User: The target is a DUF4189 domain-containing protein from Lysobacter.

Target sequence: MKHLSKRSALAPLLLAAALFAPAASAEPHTNFVYGSGAWADETTATVIAINQAITVCQQSGGSVLFGYTVVARQFIHPNWGITVAIRCQYP

Starting nanobody: QLQLVESGGGLVQAGGSMRLSCAASRNIRTYMVGWHRQAPGKQRELVAKILHVMFKYADSVKGRFTISRDNTKNTVYLQMNSLKVEDTAVYYCAAEKILSDDLYWGQGTQVTVSS

Modelled complex:
Amino acid sequence: MKHLSKRSALAPLLLAAALFAPAASAEPHTNFVYGSGAWADETTATVIAINQAITVCQQSGGSVLFGYTVVARQFIHPNWGITVAIRCQYP
Amino acid sequence: QLQLVESGGGLVQAGGSMRLSCAASRNIRTYMVGWHRQAPGKQRELVAKILHVMFKYADSVKGRFTISRDNTKNTVYLQMNSLKVEDTAVYYCAAEKILSDDLYWGQGTQVTVSS
């Protein structure tokens, strides 16, 4: 089971064989990732949401693509709650 | 009101480098900031834009120009390398507030690339 292995533990991979997972996982692809933010000012809440989504993308090993989409917004006094989606590109 | 002041333009030889600065009069964390240029007789075109660490470039400048921002100085930079005569233009900084129609322009700075 091989979902994201950057380790070369057993095999002196020097070799490894890299092999085959049933198994190729080198194709670039893009997924949406999401972030949420809350703040009294809607624009600031949106920036917080964007920053969280960027963090999610980068920590998962992806590269952010330009742009964002607001996918949820609510005002629950005294704050706006904003959720955004961004595209995250994986090698 | 957001005010933008460009600096750093001037005369440079082809193949050279130049760095433009766009200083904002206040915090720009809620703004998408971009550089545009207008050559004589041409329409103003987007060169690069940045929102946090997200950036996009016009195809004609990819690999040669780099946009960046320094939030502590409220400043956005355009590093221009491997300059060509066709990069000659007035360069304008623009800022658009997120979720808003608010759009602000600087007065522009001339970049002239001589061969």

Model: All structures and binding effects here are computed predictions, not experimental measurements.

User: Numbering each chain sequentially, binder K56 in CDR2 rests on target F66. Would K56F be worth keeping?

Model: No, predicted binding falls sharply from that of the starting design, our template. No reliable pose emerges, so why a ring fails beside F66 is unclear.

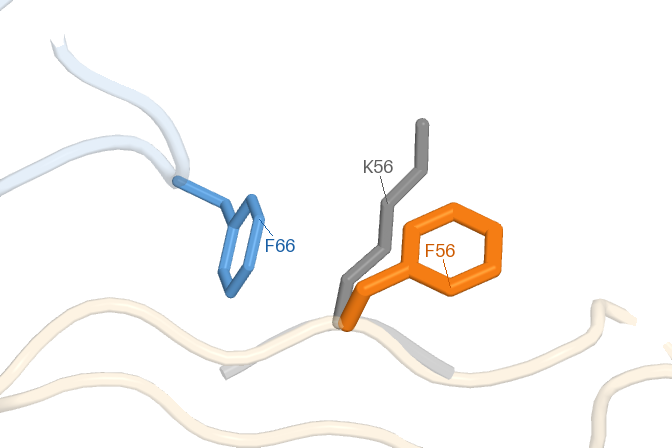
K56F overlaid on the template's pose by target F66, with the old side chain gray, the new one orange and target residues blue. Only one of the repeated predictions is pictured each time, with dashes for its possible hydrogen bonds; a bond that most other predictions lack is treated as absent in the text.

User: Binder L51 in CDR2 lies against target F66 and Y68. Does L51P bind less or more avidly than the template?

Model: Far less avidly, by prediction, and its placement is uncertain. Proline probably loses leucine's fit against the rings and may distort the backbone.

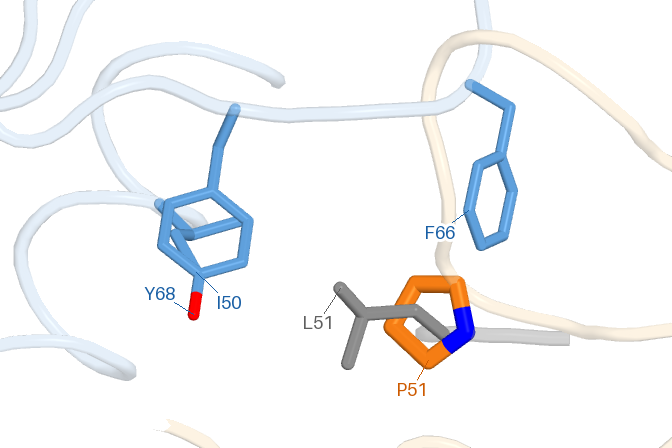
L51P overlaid on the template's pose, with target I50, F66 and Y68.

User: Binder I50 in CDR2 only grazes target F66. Does I50H bind more tightly?

Model: No, it is predicted to bind much less tightly, with no dependable pose. So slight a contact explains little; isoleucine may support the nanobody's own fold.

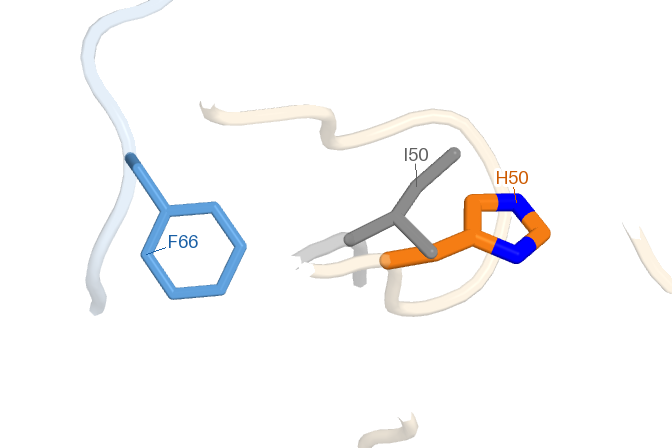
I50H beside target F66.

User: Binder M54 in CDR2 nestles among target I54, F66, G67 and I86. Is M54I worth adopting?

Model: No, modelled binding declines, and the new contacts are uncertain. A shorter, branched side chain may fit this hydrophobic patch less well.

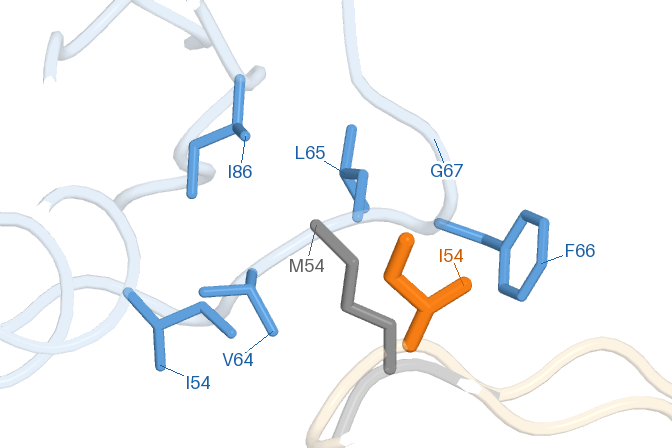
M54I overlaid on the template's pose, with target I54, F66, G67 and I86.

User: At that same patch, does M54L bind less or more avidly than the template?

Model: Far less avidly in the prediction, again without a trustworthy pose. Both branched replacements lose, suggesting that methionine's slender, flexible shape matters beyond its hydrophobicity.

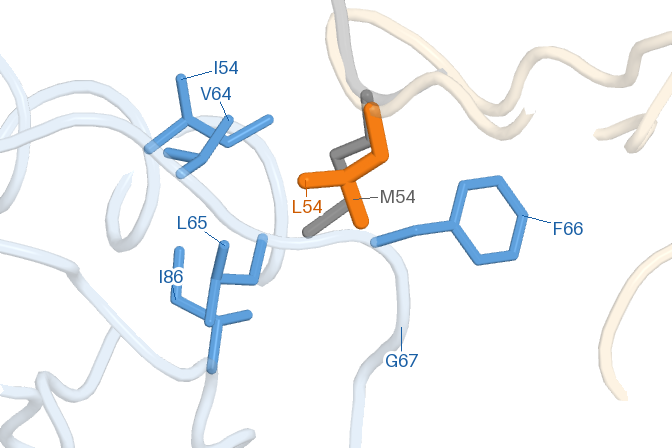
M54L overlaid on the template's pose, with target I54, F66, G67 and I86.

User: Binder I98 in CDR3 presses on the target's helical T43 and T46. Does I98A tighten binding?

Model: No, computed binding is much weaker, and the arrangement is unresolved. Alanine is probably too small to cover those threonines.

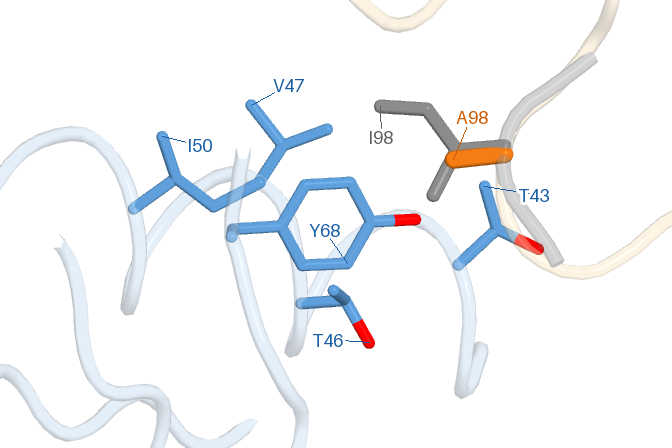
I98A overlaid on the template's pose, with target T43, T46 and Y68.

User: Binder K97 in CDR3 just brushes target T43. Would K97S be worth keeping?

Model: No, predicted binding drops steeply, leaving no convincing pose. That marginal contact does not explain the loss.

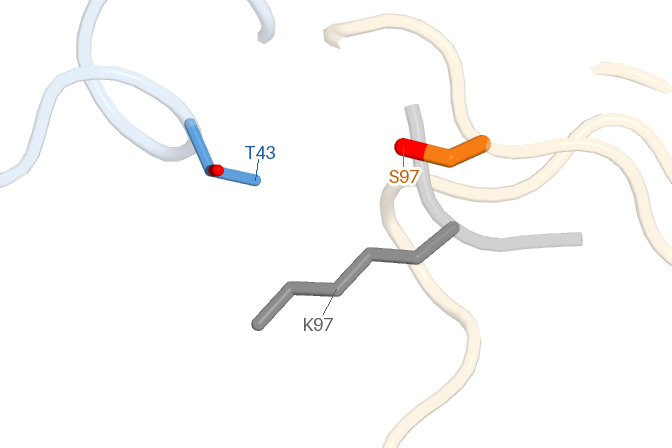
K97S beside target T43.

User: Binder R29 in CDR1 lightly touches target V47. Is R29I a less or more avid binder?

Model: It is predicted to be about equally avid, so the template keeps arginine. Isoleucine also only skims V47, suggesting a peripheral position.

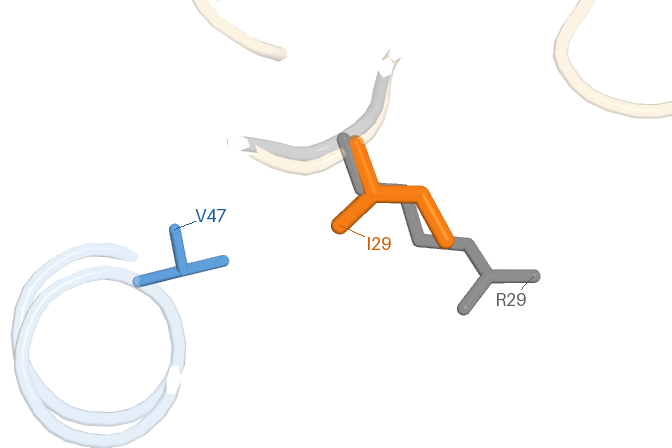
R29I beside target V47.

User: Binder T30 in CDR1 sits against target T43 and V47. Does T30S bind more tightly?

Model: No, about as tightly in the model, so T30 stays. Serine touches both more faintly, suggesting that threonine's methyl group contributes little.

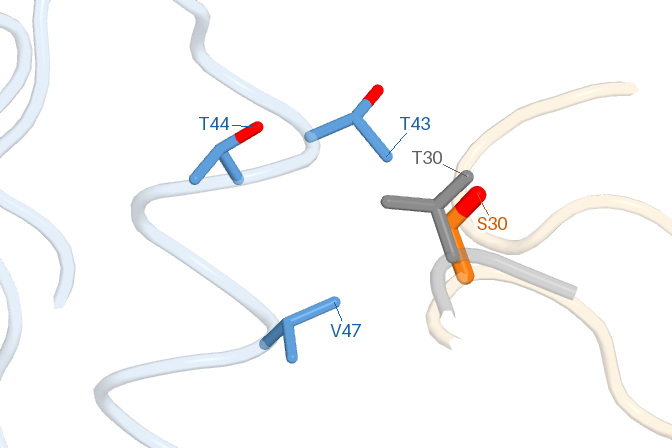
T30S with target T43, T44 and V47.

User: Back at binder L51, against target F66 and Y68, is L51K worth adopting?

Model: No, expected binding declines greatly, and the binder cannot be placed reliably. Burying a charge against these rings may be costly.

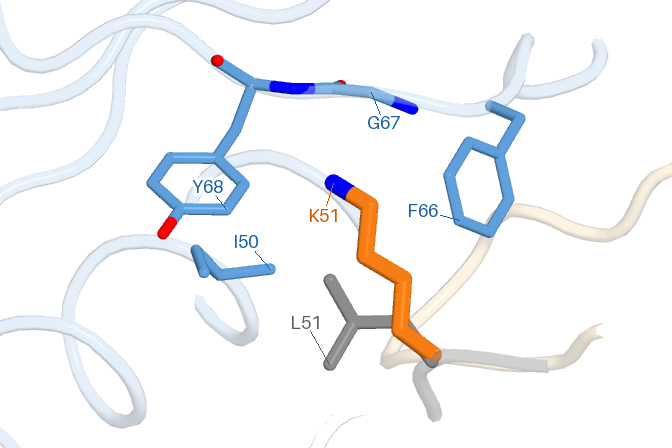
L51K overlaid on the template's pose, with target I50, F66 and Y68.

User: Binder F55 in CDR2 scarcely meets target F66. Does F55Y bind less or more avidly?

Model: About equally, by prediction, and the template stands. Tyrosine keeps the glancing contact, and its hydroxyl apparently adds little.

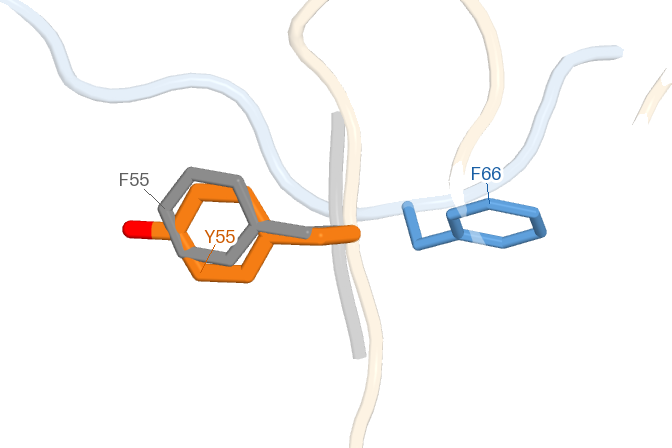
F55Y beside target F66.

User: Binder L99 in CDR3 leans on target E42. Does L99F hold the target more tightly?

Model: No, the predicted hold is far weaker, with no settled pose. A rigid ring may be too bulky beside the target's helix.

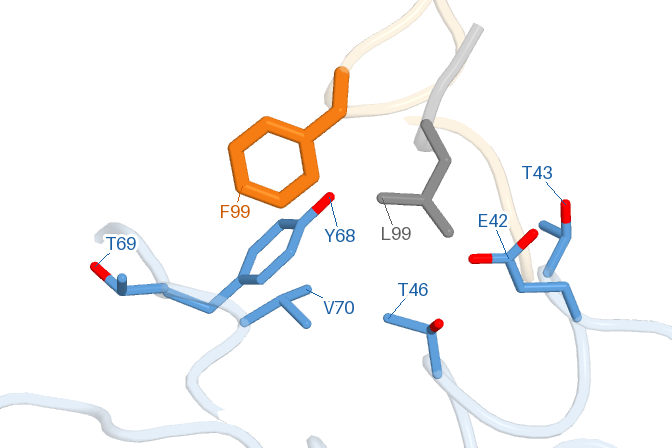
L99F overlaid on the template's pose, with target E42, T43, T46 and Y68.

User: Binder V53 in CDR2 contacts target I54. Would V53E be worth keeping?

Model: Yes, predicted binding improves, and this design becomes the template. Glutamate trades the I54 contact for a hydrogen bond to target Q58, probably because it is long enough to reach the amide and can accept a bond from it.

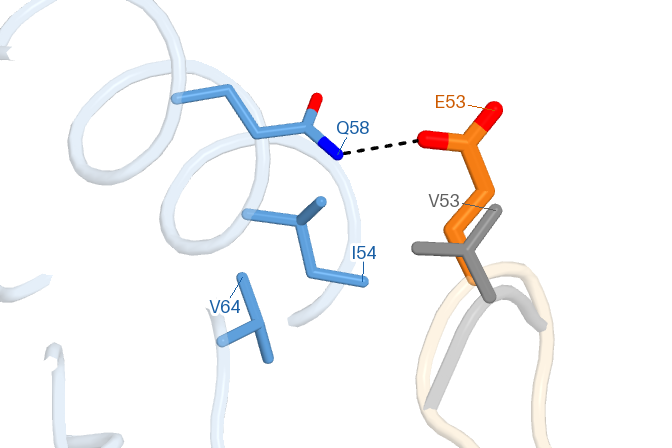
V53E with target I54, Q58 and V64.

User: In this template, does L51F, replacing the leucine against target F66 and Y68, bind less or more avidly?

Model: Far less avidly, as computed, and its contacts are uncertain. With proline, lysine and phenylalanine all losing, the site seems to need leucine's size and shape as well as its hydrophobicity.

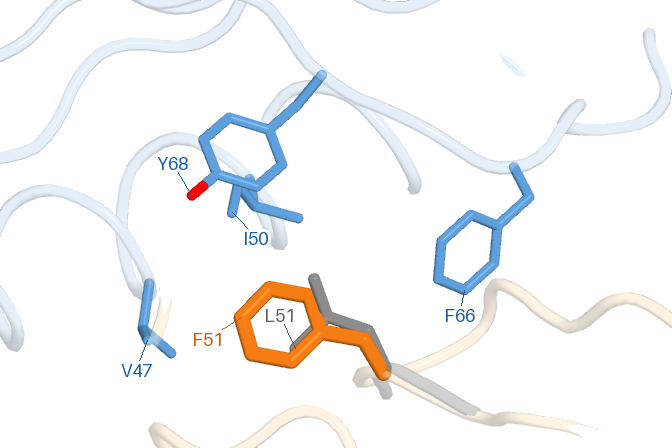
L51F overlaid on the template's pose, with target I50, F66 and Y68.

User: Binder M32 in CDR1 rests against target F66. Does M32I bind more tightly?

Model: Yes, much more tightly in the prediction, so it joins V53E in the template. Isoleucine meets the same F66, so the contacts alone do not explain the gain. A stiffer side chain may lose less freedom on settling against the ring.

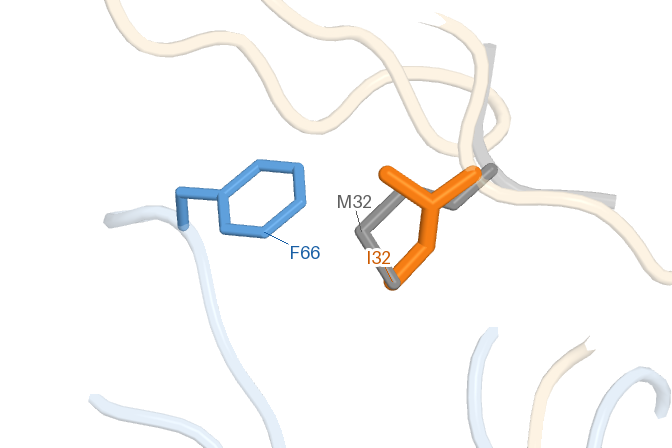
M32I beside target F66.

User: Binder H52 in CDR2 lies on target V47 and N51. Is H52V worth adopting?

Model: Yes, modelled binding improves, and the template takes it on. Valine keeps target N51 and exchanges V47 for target I50 and I54, while binder L99 shifts from target T46 to T43. A compact nonpolar group probably suits those helical isoleucines better than histidine's polar ring.

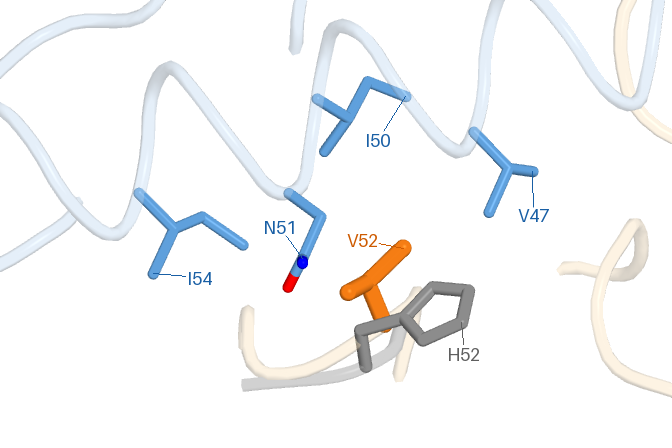
H52V with target V47, I50, N51 and I54.

User: Binder T30 still sits against target T43 and V47. Does T30A bind less or more avidly?

Model: Predicted binding is about equal, so threonine stays. Alanine only grazes both residues, and binder L99 loses its contact with target T43. As with serine, close packing here seems dispensable.

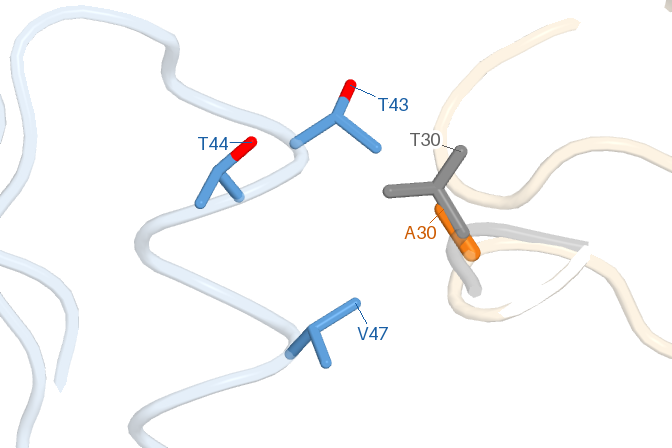
T30A with target T43, T44 and V47.

User: Binder K49 in CDR2 lies against target F66. Does K49V bind more tightly than the template?

Model: No, it is expected to bind far less tightly, and no reliable pose emerges. Valine may be too short to replace lysine's long hydrocarbon stem against the ring, though the lost charge could also matter.

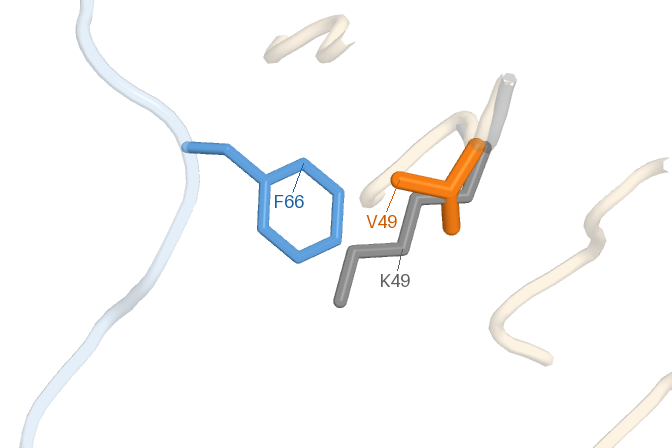
K49V overlaid on the template's pose, with target F66.

User: Which design ranks highest overall?

Model: M32I+H52V+V53E, which has a confidently modelled interface and is predicted to bind far better than the start.

Its sequence: QLQLVESGGGLVQAGGSMRLSCAASRNIRTYIVGWHRQAPGKQRELVAKILVEMFKYADSVKGRFTISRDNTKNTVYLQMNSLKVEDTAVYYCAAEKILSDDLYWGQGTQVTVSS

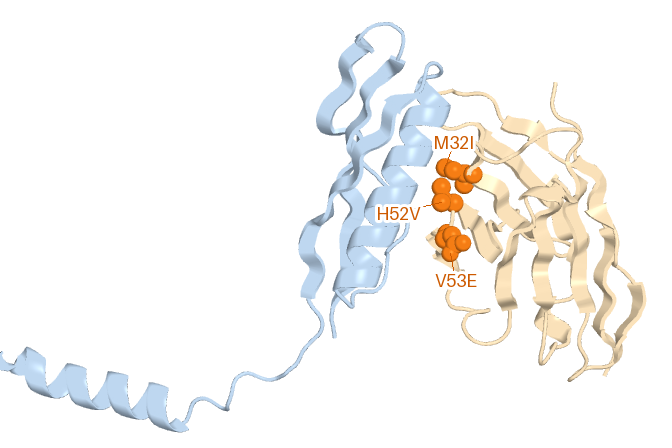
The whole final complex, with the target pale blue, the binder pale orange and side chains that differ from the start as orange spheres.

User: What does this target want from a binder?

Model: The predictions favor closely fitted, largely nonpolar packing around the target's loop residue F66 and along its helical surface. Binder I32, K49, L51, M54 and K56 surround F66. They favor isoleucine over methionine at 32, leucine at 51, and the long lysines at 49 and 56. At 54 they favor flexible methionine, which in the final design also reaches target I50, I54, V64 and G67.

On the helical surface, the preferred binder residues are a compact valine at 52 against target I50, N51 and I54, isoleucine at 98 bridging target T43 and T46 to the loop's Y68, and leucine at 99 against target E42 and T43. Glutamate is favored at binder position 53, although its hydrogen bond to target Q58 is not among the final model's main contacts.

Binder positions 29, 30 and 55 tolerate the changes tried. The predictions argue against phenylalanine at 51, 56 or 99, proline or lysine at 51, branching at 54, and shortening at 49 or 98. They also favor retaining binder I50 and K97, even though these hardly touch the target.